A nanobody against the helix and strand of a phage protein

This site on a phage protein poses a mixed chemical problem. A helix presents a low surface of glycine, alanine and other short side chains, with a lysine at one end, while a neighbouring strand offers backbone groups for hydrogen bonding. One nanobody has to accommodate both. All structures and outcomes here are computed predictions, and none comes from an experiment.

Target sequence: MKLKMHTPDGSVIVESNLVTQFYPDFDSGGELTTIETVSPTGETFSVKVKHSFMQVTGALATAWSVDEKKAEGAAQ

Starting nanobody: QVQLVESGGGMVQPGGSLRLSCAASGFTIYDYYMSWVRRAPGKGPEWVSVINPGSSIESYADSVEGRFTISRDNAKNTLYLQMNSLKPEDTALYYCARSKSPYLGDNDYWGQGTQVTVSS

Predicted complex (target, then binder):
Amino acid sequence: MKLKMHTPDGSVIVESNLVTQFYPDFDSGGELTTIETVSPTGETFSVKVKHSFMQVTGALATAWSVDEKKAEGAAQ
Amino acid sequence: QVQLVESGGGMVQPGGSLRLSCAASGFTIYDYYMSWVRRAPGKGPEWVSVINPGSSIESYADSVEGRFTISRDNAKNTLYLQMNSLKPEDTALYYCARSKSPYLGDNDYWGQGTQVTVSS
Repeated sequence: MKLKMHTPDGSVIVESNLVTQFYPDFDSGGELTTIETVSPTGETFSVKVKHSFMQVTGALATAWSVDEKKAEGAAQ
Repeated sequence: QVQLVESGGGMVQPGGSLRLSCAASGFTIYDYYMSWVRRAPGKGPEWVSVINPGSSIESYADSVEGRFTISRDNAKNTLYLQMNSLKPEDTALYYCARSKSPYLGDNDYWGQGTQVTVSS
């Protein structure tokens, strides 16, 4: 799924299937979360979002459940 | 009594717009994962969009991203789906659904649905 998240400067679209890792931003005291993604060619990108780690965790869990269900249907 | 009531469906030409509403009662929508789910004729359910509890993180299916916008009005306890640039493949019965958890299949309450028909 495509996730629209807030950033300090506006918003960003995160593709759930390309997320490799995410973690709380230490310098913000948890106000921001860093999300790392990889392109199909192996290039890595990082974005800081104005959402807590728990909020990002919940959104990705939903998106990955949807992505997994679509992939299972396509494989069969 | 948890209740979800969808409205705003109708017939529209391709390229048109509609705004769906889901009036919620018996709970506070801000505290739950709220979803729009559609069923096209002869197809299974598709989670079109989800909005997180407590945040404004919005998730979209690839087929609707950039055209549809989920939102909520916490004062009215109402969920919305703004649908722009509608296509015939968007024709479906659109449901509002609630979940306590992020996982697919944990939706515990559903509305009756509102029909959207896109044809020339």

Numbering runs sequentially along each chain, with no antibody scheme, and mutations are always in the binder. At the start, binder E58 and Y60 pair backbone to backbone with target K4 and K2, and binder D62 forms a salt bridge with that same K2. CDR2 lies over the helix near target Q55, and CDR3 follows it from target G58 to K69. Each step is compared with the incumbent, the best design so far.

Step 1, S55A+E58I in CDR2, is predicted to bind more weakly. Binder S55 had rested against target Q55, and E58 against target K4. The variant cannot be placed reliably, so its contacts offer no explanation, and the starting design stays.

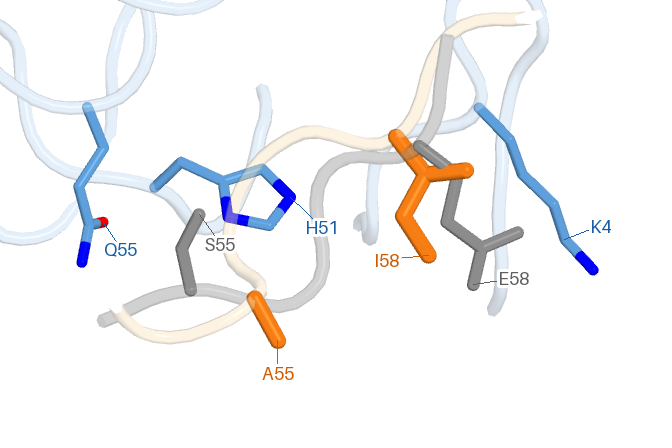
S55A+E58I laid onto the earlier pose, with old side chains gray, new ones orange, and target K4, H51 and Q55 blue. Throughout, dashed lines are the polar contacts of just the one model drawn; the description keeps to bonds found in a majority of the models.

Step 2, S59E+G105D, is predicted to bind more tightly and becomes the incumbent. In CDR2, S59 touched only target M1, whereas glutamate also reaches target L3, A59 and T62 and hydrogen bonds to the backbone of A63. In CDR3, G105 had no steady partner, and aspartate forms a salt bridge with target K69. That charge pairing is a plausible source of the gain, but either mutation could contribute.

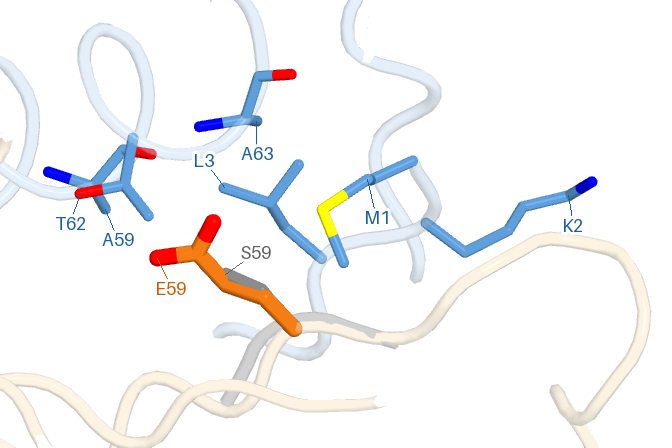
S59E among target M1, L3, A59, T62 and A63.

With P102N in step 3, the nanobody is predicted to bind much more weakly. This CDR3 proline lay against target G58 and A61, its backbone hydrogen bonded to T62. No dependable pose emerges for asparagine, though a compact, rigid ring probably suits this shallow patch better than a flexible amide.

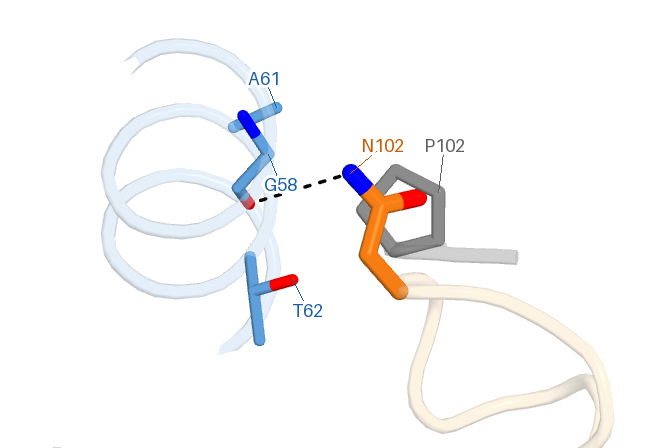
P102N beside target G58, A61 and T62.

Step 4 makes L104P in CDR3, which is predicted to bind more tightly and is carried forward. Proline covers target S65, V66 and K69 just as leucine did, and binder Y103 now settles against target A61. The ring may hold the loop in a shape that follows the helix more closely.

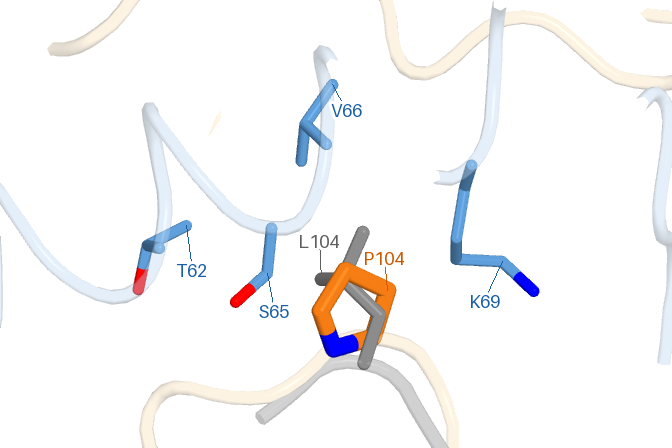
L104P beside target T62, S65, V66 and K69.

The CDR3 pair in step 5, P104Q+D106H, is predicted to bind far more weakly. Glutamine touches target T62 and V66 and makes a backbone hydrogen bond to S65, but it leaves target K69, which also loses its salt bridge to binder D105. Position 106 has no steady contact before or after, although either mutation might reshape the loop.

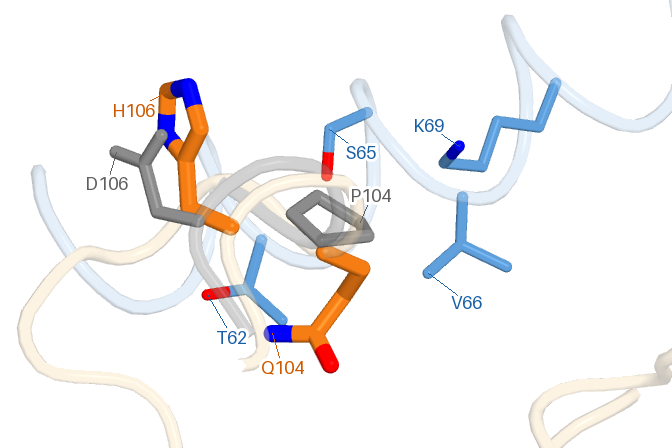
P104Q+D106H with target T62, S65, V66 and K69.

Step 6, S56D+E59S in CDR2, gives a new incumbent that is predicted to bind more tightly. Back as serine, position 59 gives up its wider contacts and keeps only target M1. D56 grazes target K4 and H6, as serine did, and now H51 too, while binder N52 and G54 pick up hydrogen bonds with target Q55. An acid may suit this lysine and histidine neighbourhood, but the two mutations' effects cannot be separated.

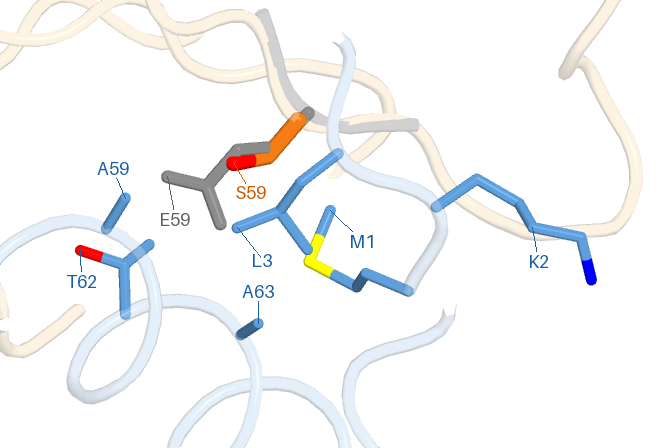
E59S among target M1, L3, A59, T62 and A63.

In step 7, Y33K+D105N is predicted to bind much more weakly. The CDR1 tyrosine lay over target G58, whereas lysine meets T62 instead. N105 still touches target K69 but cannot form the salt bridge. Binder P102 also slips off target G58 and A61, and binder N52 loses its bond to target Q55, suggesting a disturbance along the whole helix.

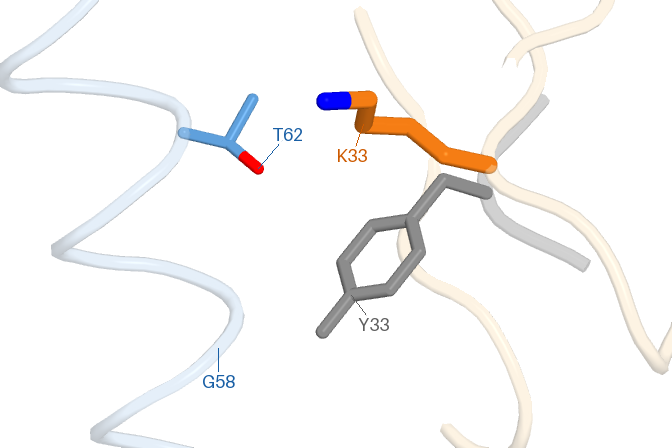
Y33K with target G58 and T62.

Step 8 combines Y33R+N52R and is also predicted to bind far more weakly. It removes the ring over target G58 and the small amide that sat against target A59 and bonded to the Q55 backbone. There is no trustworthy pose, but two long cations are plausibly hard to accommodate on this uncharged stretch.

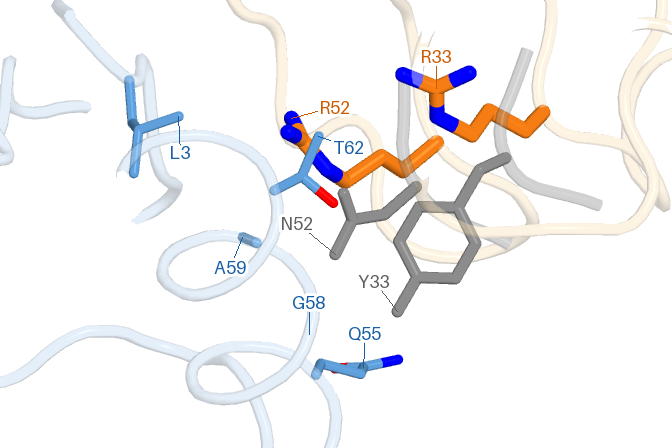
Y33R+N52R with target L3, Q55, G58, A59 and T62.

For step 9, Y103N in CDR3, the prediction is much weaker binding. Tyrosine leaned on target A61, while asparagine only brushes target S65. Binder P102 loses target G58 and binder N52 its hydrogen bond to target Q55, so the tyrosine may help seat more than its own side chain.

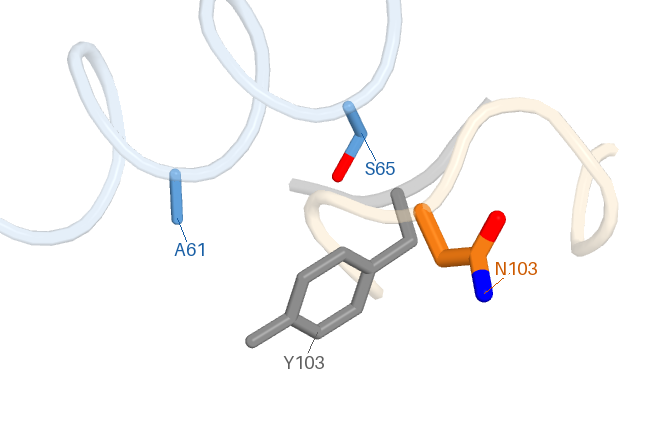
Y103N near target A61 and S65.

Step 10, Y33P+P104A, is predicted to bind far more weakly. P33 leaves target G58 and scarcely reaches T62, and A104 retains only a glancing contact with target S65. New contacts appear elsewhere, including binder V50 with target M1 and binder I57 with target L3, but they apparently do not make up for the poorer coverage of the helix.

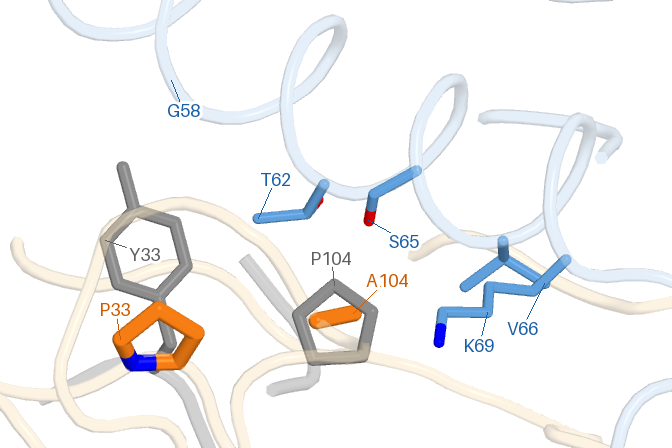
Y33P+P104A with target G58, T62, S65, V66 and K69.

With N52F+G54Q in CDR2, step 11 is predicted to bind much more weakly. Phenylalanine gives up the hydrogen bond to target Q55 and lies against L3, A59 and T62, while binder position 54 keeps its backbone bond. Binder Y33 moves from target G58 to T62, and framework W47 loses target V66 and K69. The added bulk may be levering the nanobody out of position.

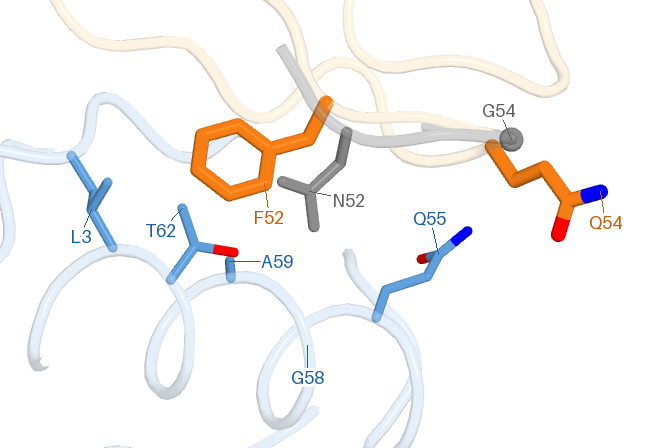
N52F+G54Q with target L3, Q55, G58, A59 and T62.

P104Y, in step 12, is predicted to bind far more weakly. Where proline covered target S65, V66 and K69, tyrosine merely skims S65, and binder N52 again loses its bond to target Q55. A larger ring yields less contact, which suggests that compactness and loop shape matter here.

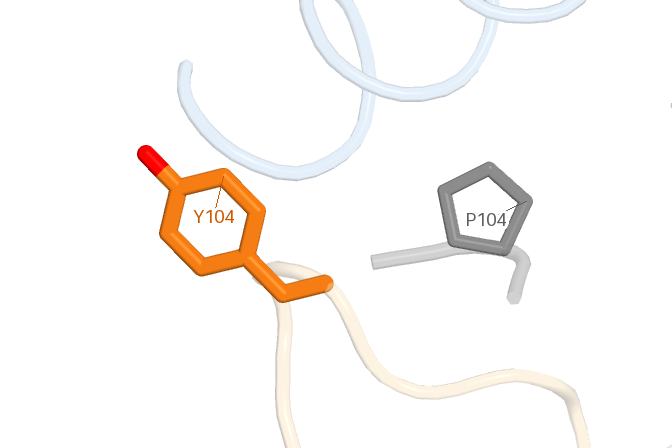
P104Y, with the old binder laid onto the new pose and no target residue near enough to draw.

Step 13 makes Y103D, predicted to bind more weakly. Like asparagine, aspartate leaves target A61 for a faint contact with S65, with the same losses at binder N52 and P102. Both results fit a need for tyrosine's bulk, though the contacts do not explain why aspartate costs less.

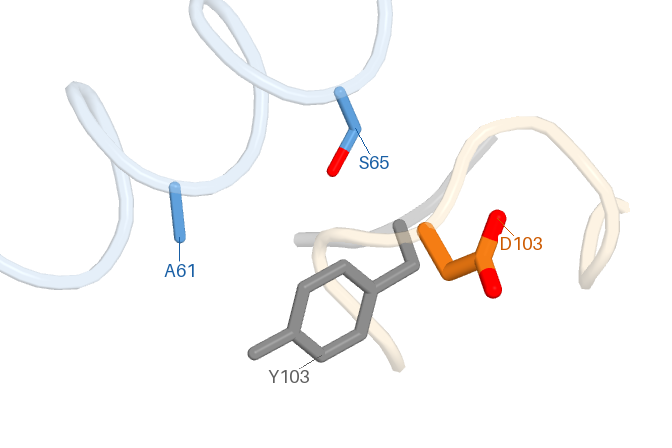
Y103D near target A61 and S65.

Step 14, V50Y+I57Y in CDR2, is predicted to bind much more weakly. V50 had touched target T62, and I57 nestled among target M5, H51, Q55 and A59, between strand and helix. The variant's placement is uncertain, so crowding by the two aromatic rings is only an inference.

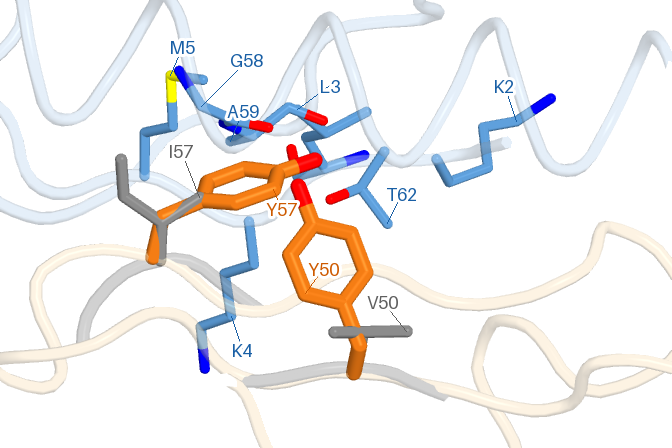
V50Y+I57Y laid onto the earlier pose, with target L3, M5, G58, A59 and T62.

In step 15, S59I leaves predicted binding about the same, and the incumbent keeps serine. Isoleucine extends beyond target M1 to L3, A59 and T62, much as glutamate did. Filling this space seems to bring little net benefit.

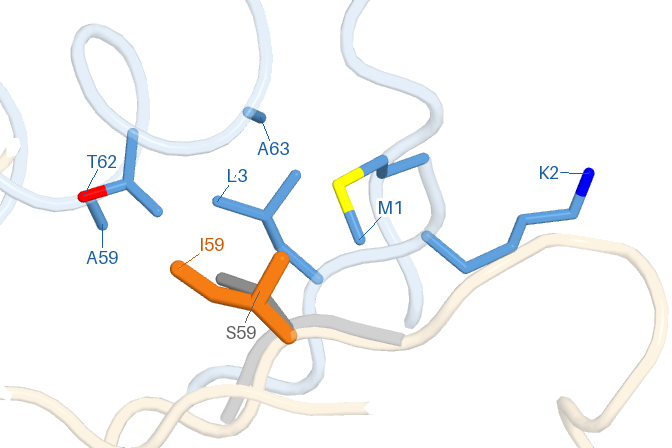
S59I among target M1, L3, A59, T62 and A63.

Step 16, S55Q+P102T, is predicted to bind far more weakly. The new CDR2 glutamine keeps contact with target Q55 and adds a hydrogen bond to target H51. T102 still touches target G58 and bonds to T62, but both it and binder Y103 lose target A61. Hydrogen bonds around target Q55 also rearrange. The added polar contacts may be poor compensation for a snug CDR3.

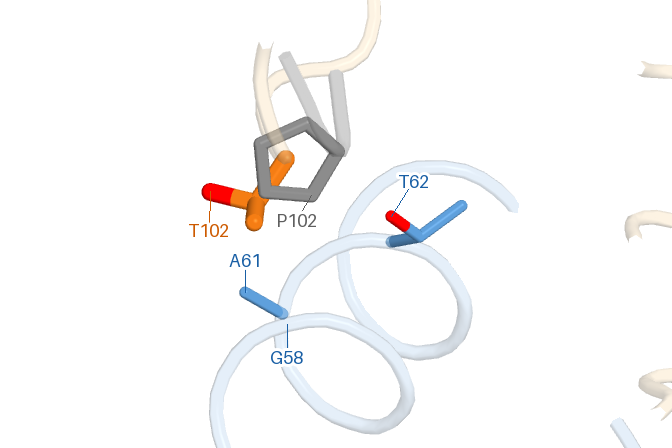
P102T beside target G58, A61 and T62.

With E58V+Y103F in step 17, the design is predicted to bind much more weakly. Valine preserves the backbone pairing with target K4 but no longer lies against that lysine, and it removes a nearby complementary charge. F103 leaves target A61 and hardly meets S65, while binder N52 loses its bond to target Q55. The missing carboxylate, the missing hydroxyl or both could be responsible.

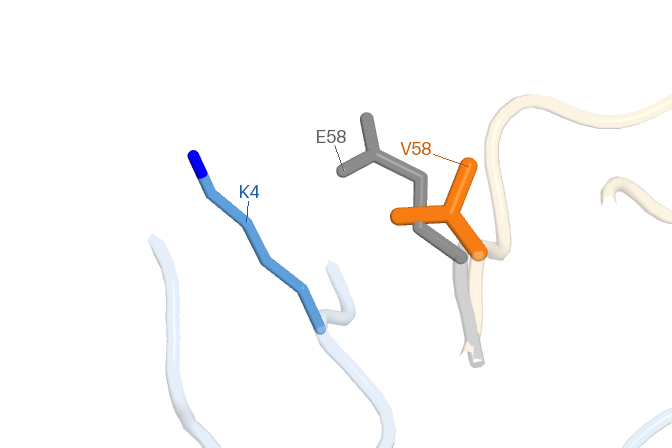
E58V beside target K4.

Step 18, I57Q+E58S in CDR2, is predicted to bind far more weakly. It replaces the hydrophobic side chain beside target M5 and A59 with a polar one and shortens the side chain along target K4. Both changes could loosen CDR2, but no reliable pose is available to check this.

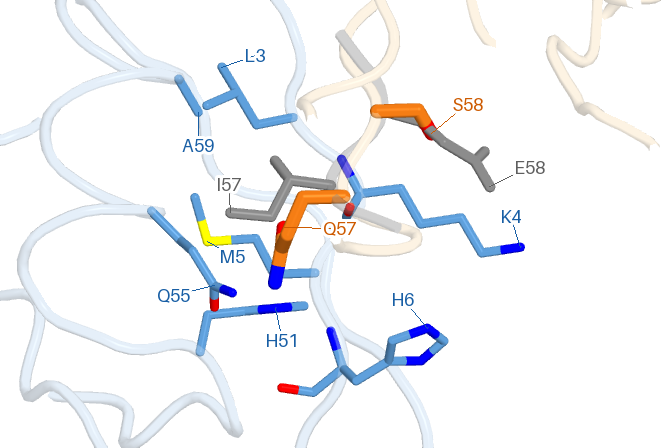
I57Q+E58S laid onto the earlier pose, with target K4, M5, H51, Q55 and A59.

The best design overall is the incumbent from step 6, which carries S56D+L104P+G105D relative to the start. It is predicted to bind much more tightly than the starting nanobody, with moderate confidence in the modelled interface.

Final nanobody: QVQLVESGGGMVQPGGSLRLSCAASGFTIYDYYMSWVRRAPGKGPEWVSVINPGSDIESYADSVEGRFTISRDNAKNTLYLQMNSLKPEDTALYYCARSKSPYPDDNDYWGQGTQVTVSS

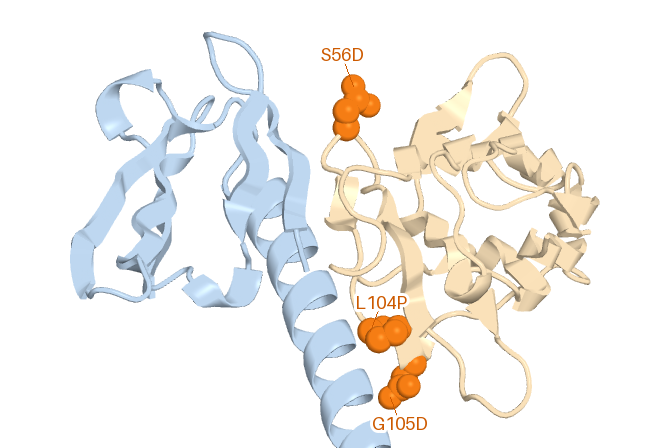
The final complex, with the target pale blue, the binder pale orange, and the side chains of S56D+L104P+G105D as orange spheres.

Against this target, the predictions favor a rigid CDR3 lying close along the helix: proline at 102 over target G58 and A61, tyrosine at 103 against target A61, and proline at 104 over target S65, V66 and K69. These preferences have the firmest support, since each was tested by a single mutation. Paired mutations suggest keeping acids near the target's lysines, with binder D105 at K69 and binder D56 and E58 near K4. With the same caution, they favor binder Y33 over target G58, a small amide at 52 to bond with the target Q55 backbone, and aliphatic side chains at 50 and 57.

The predictions disfavor short polar replacements at binder 102 and 103 and a bulky aromatic at 104, and probably also cations at 33 and large side chains at 50, 52 and 57. Position 59 accepts serine or isoleucine about equally. Extra contact alone is therefore a poor guide, and it appears most costly when it comes at the expense of the close fit along the helix.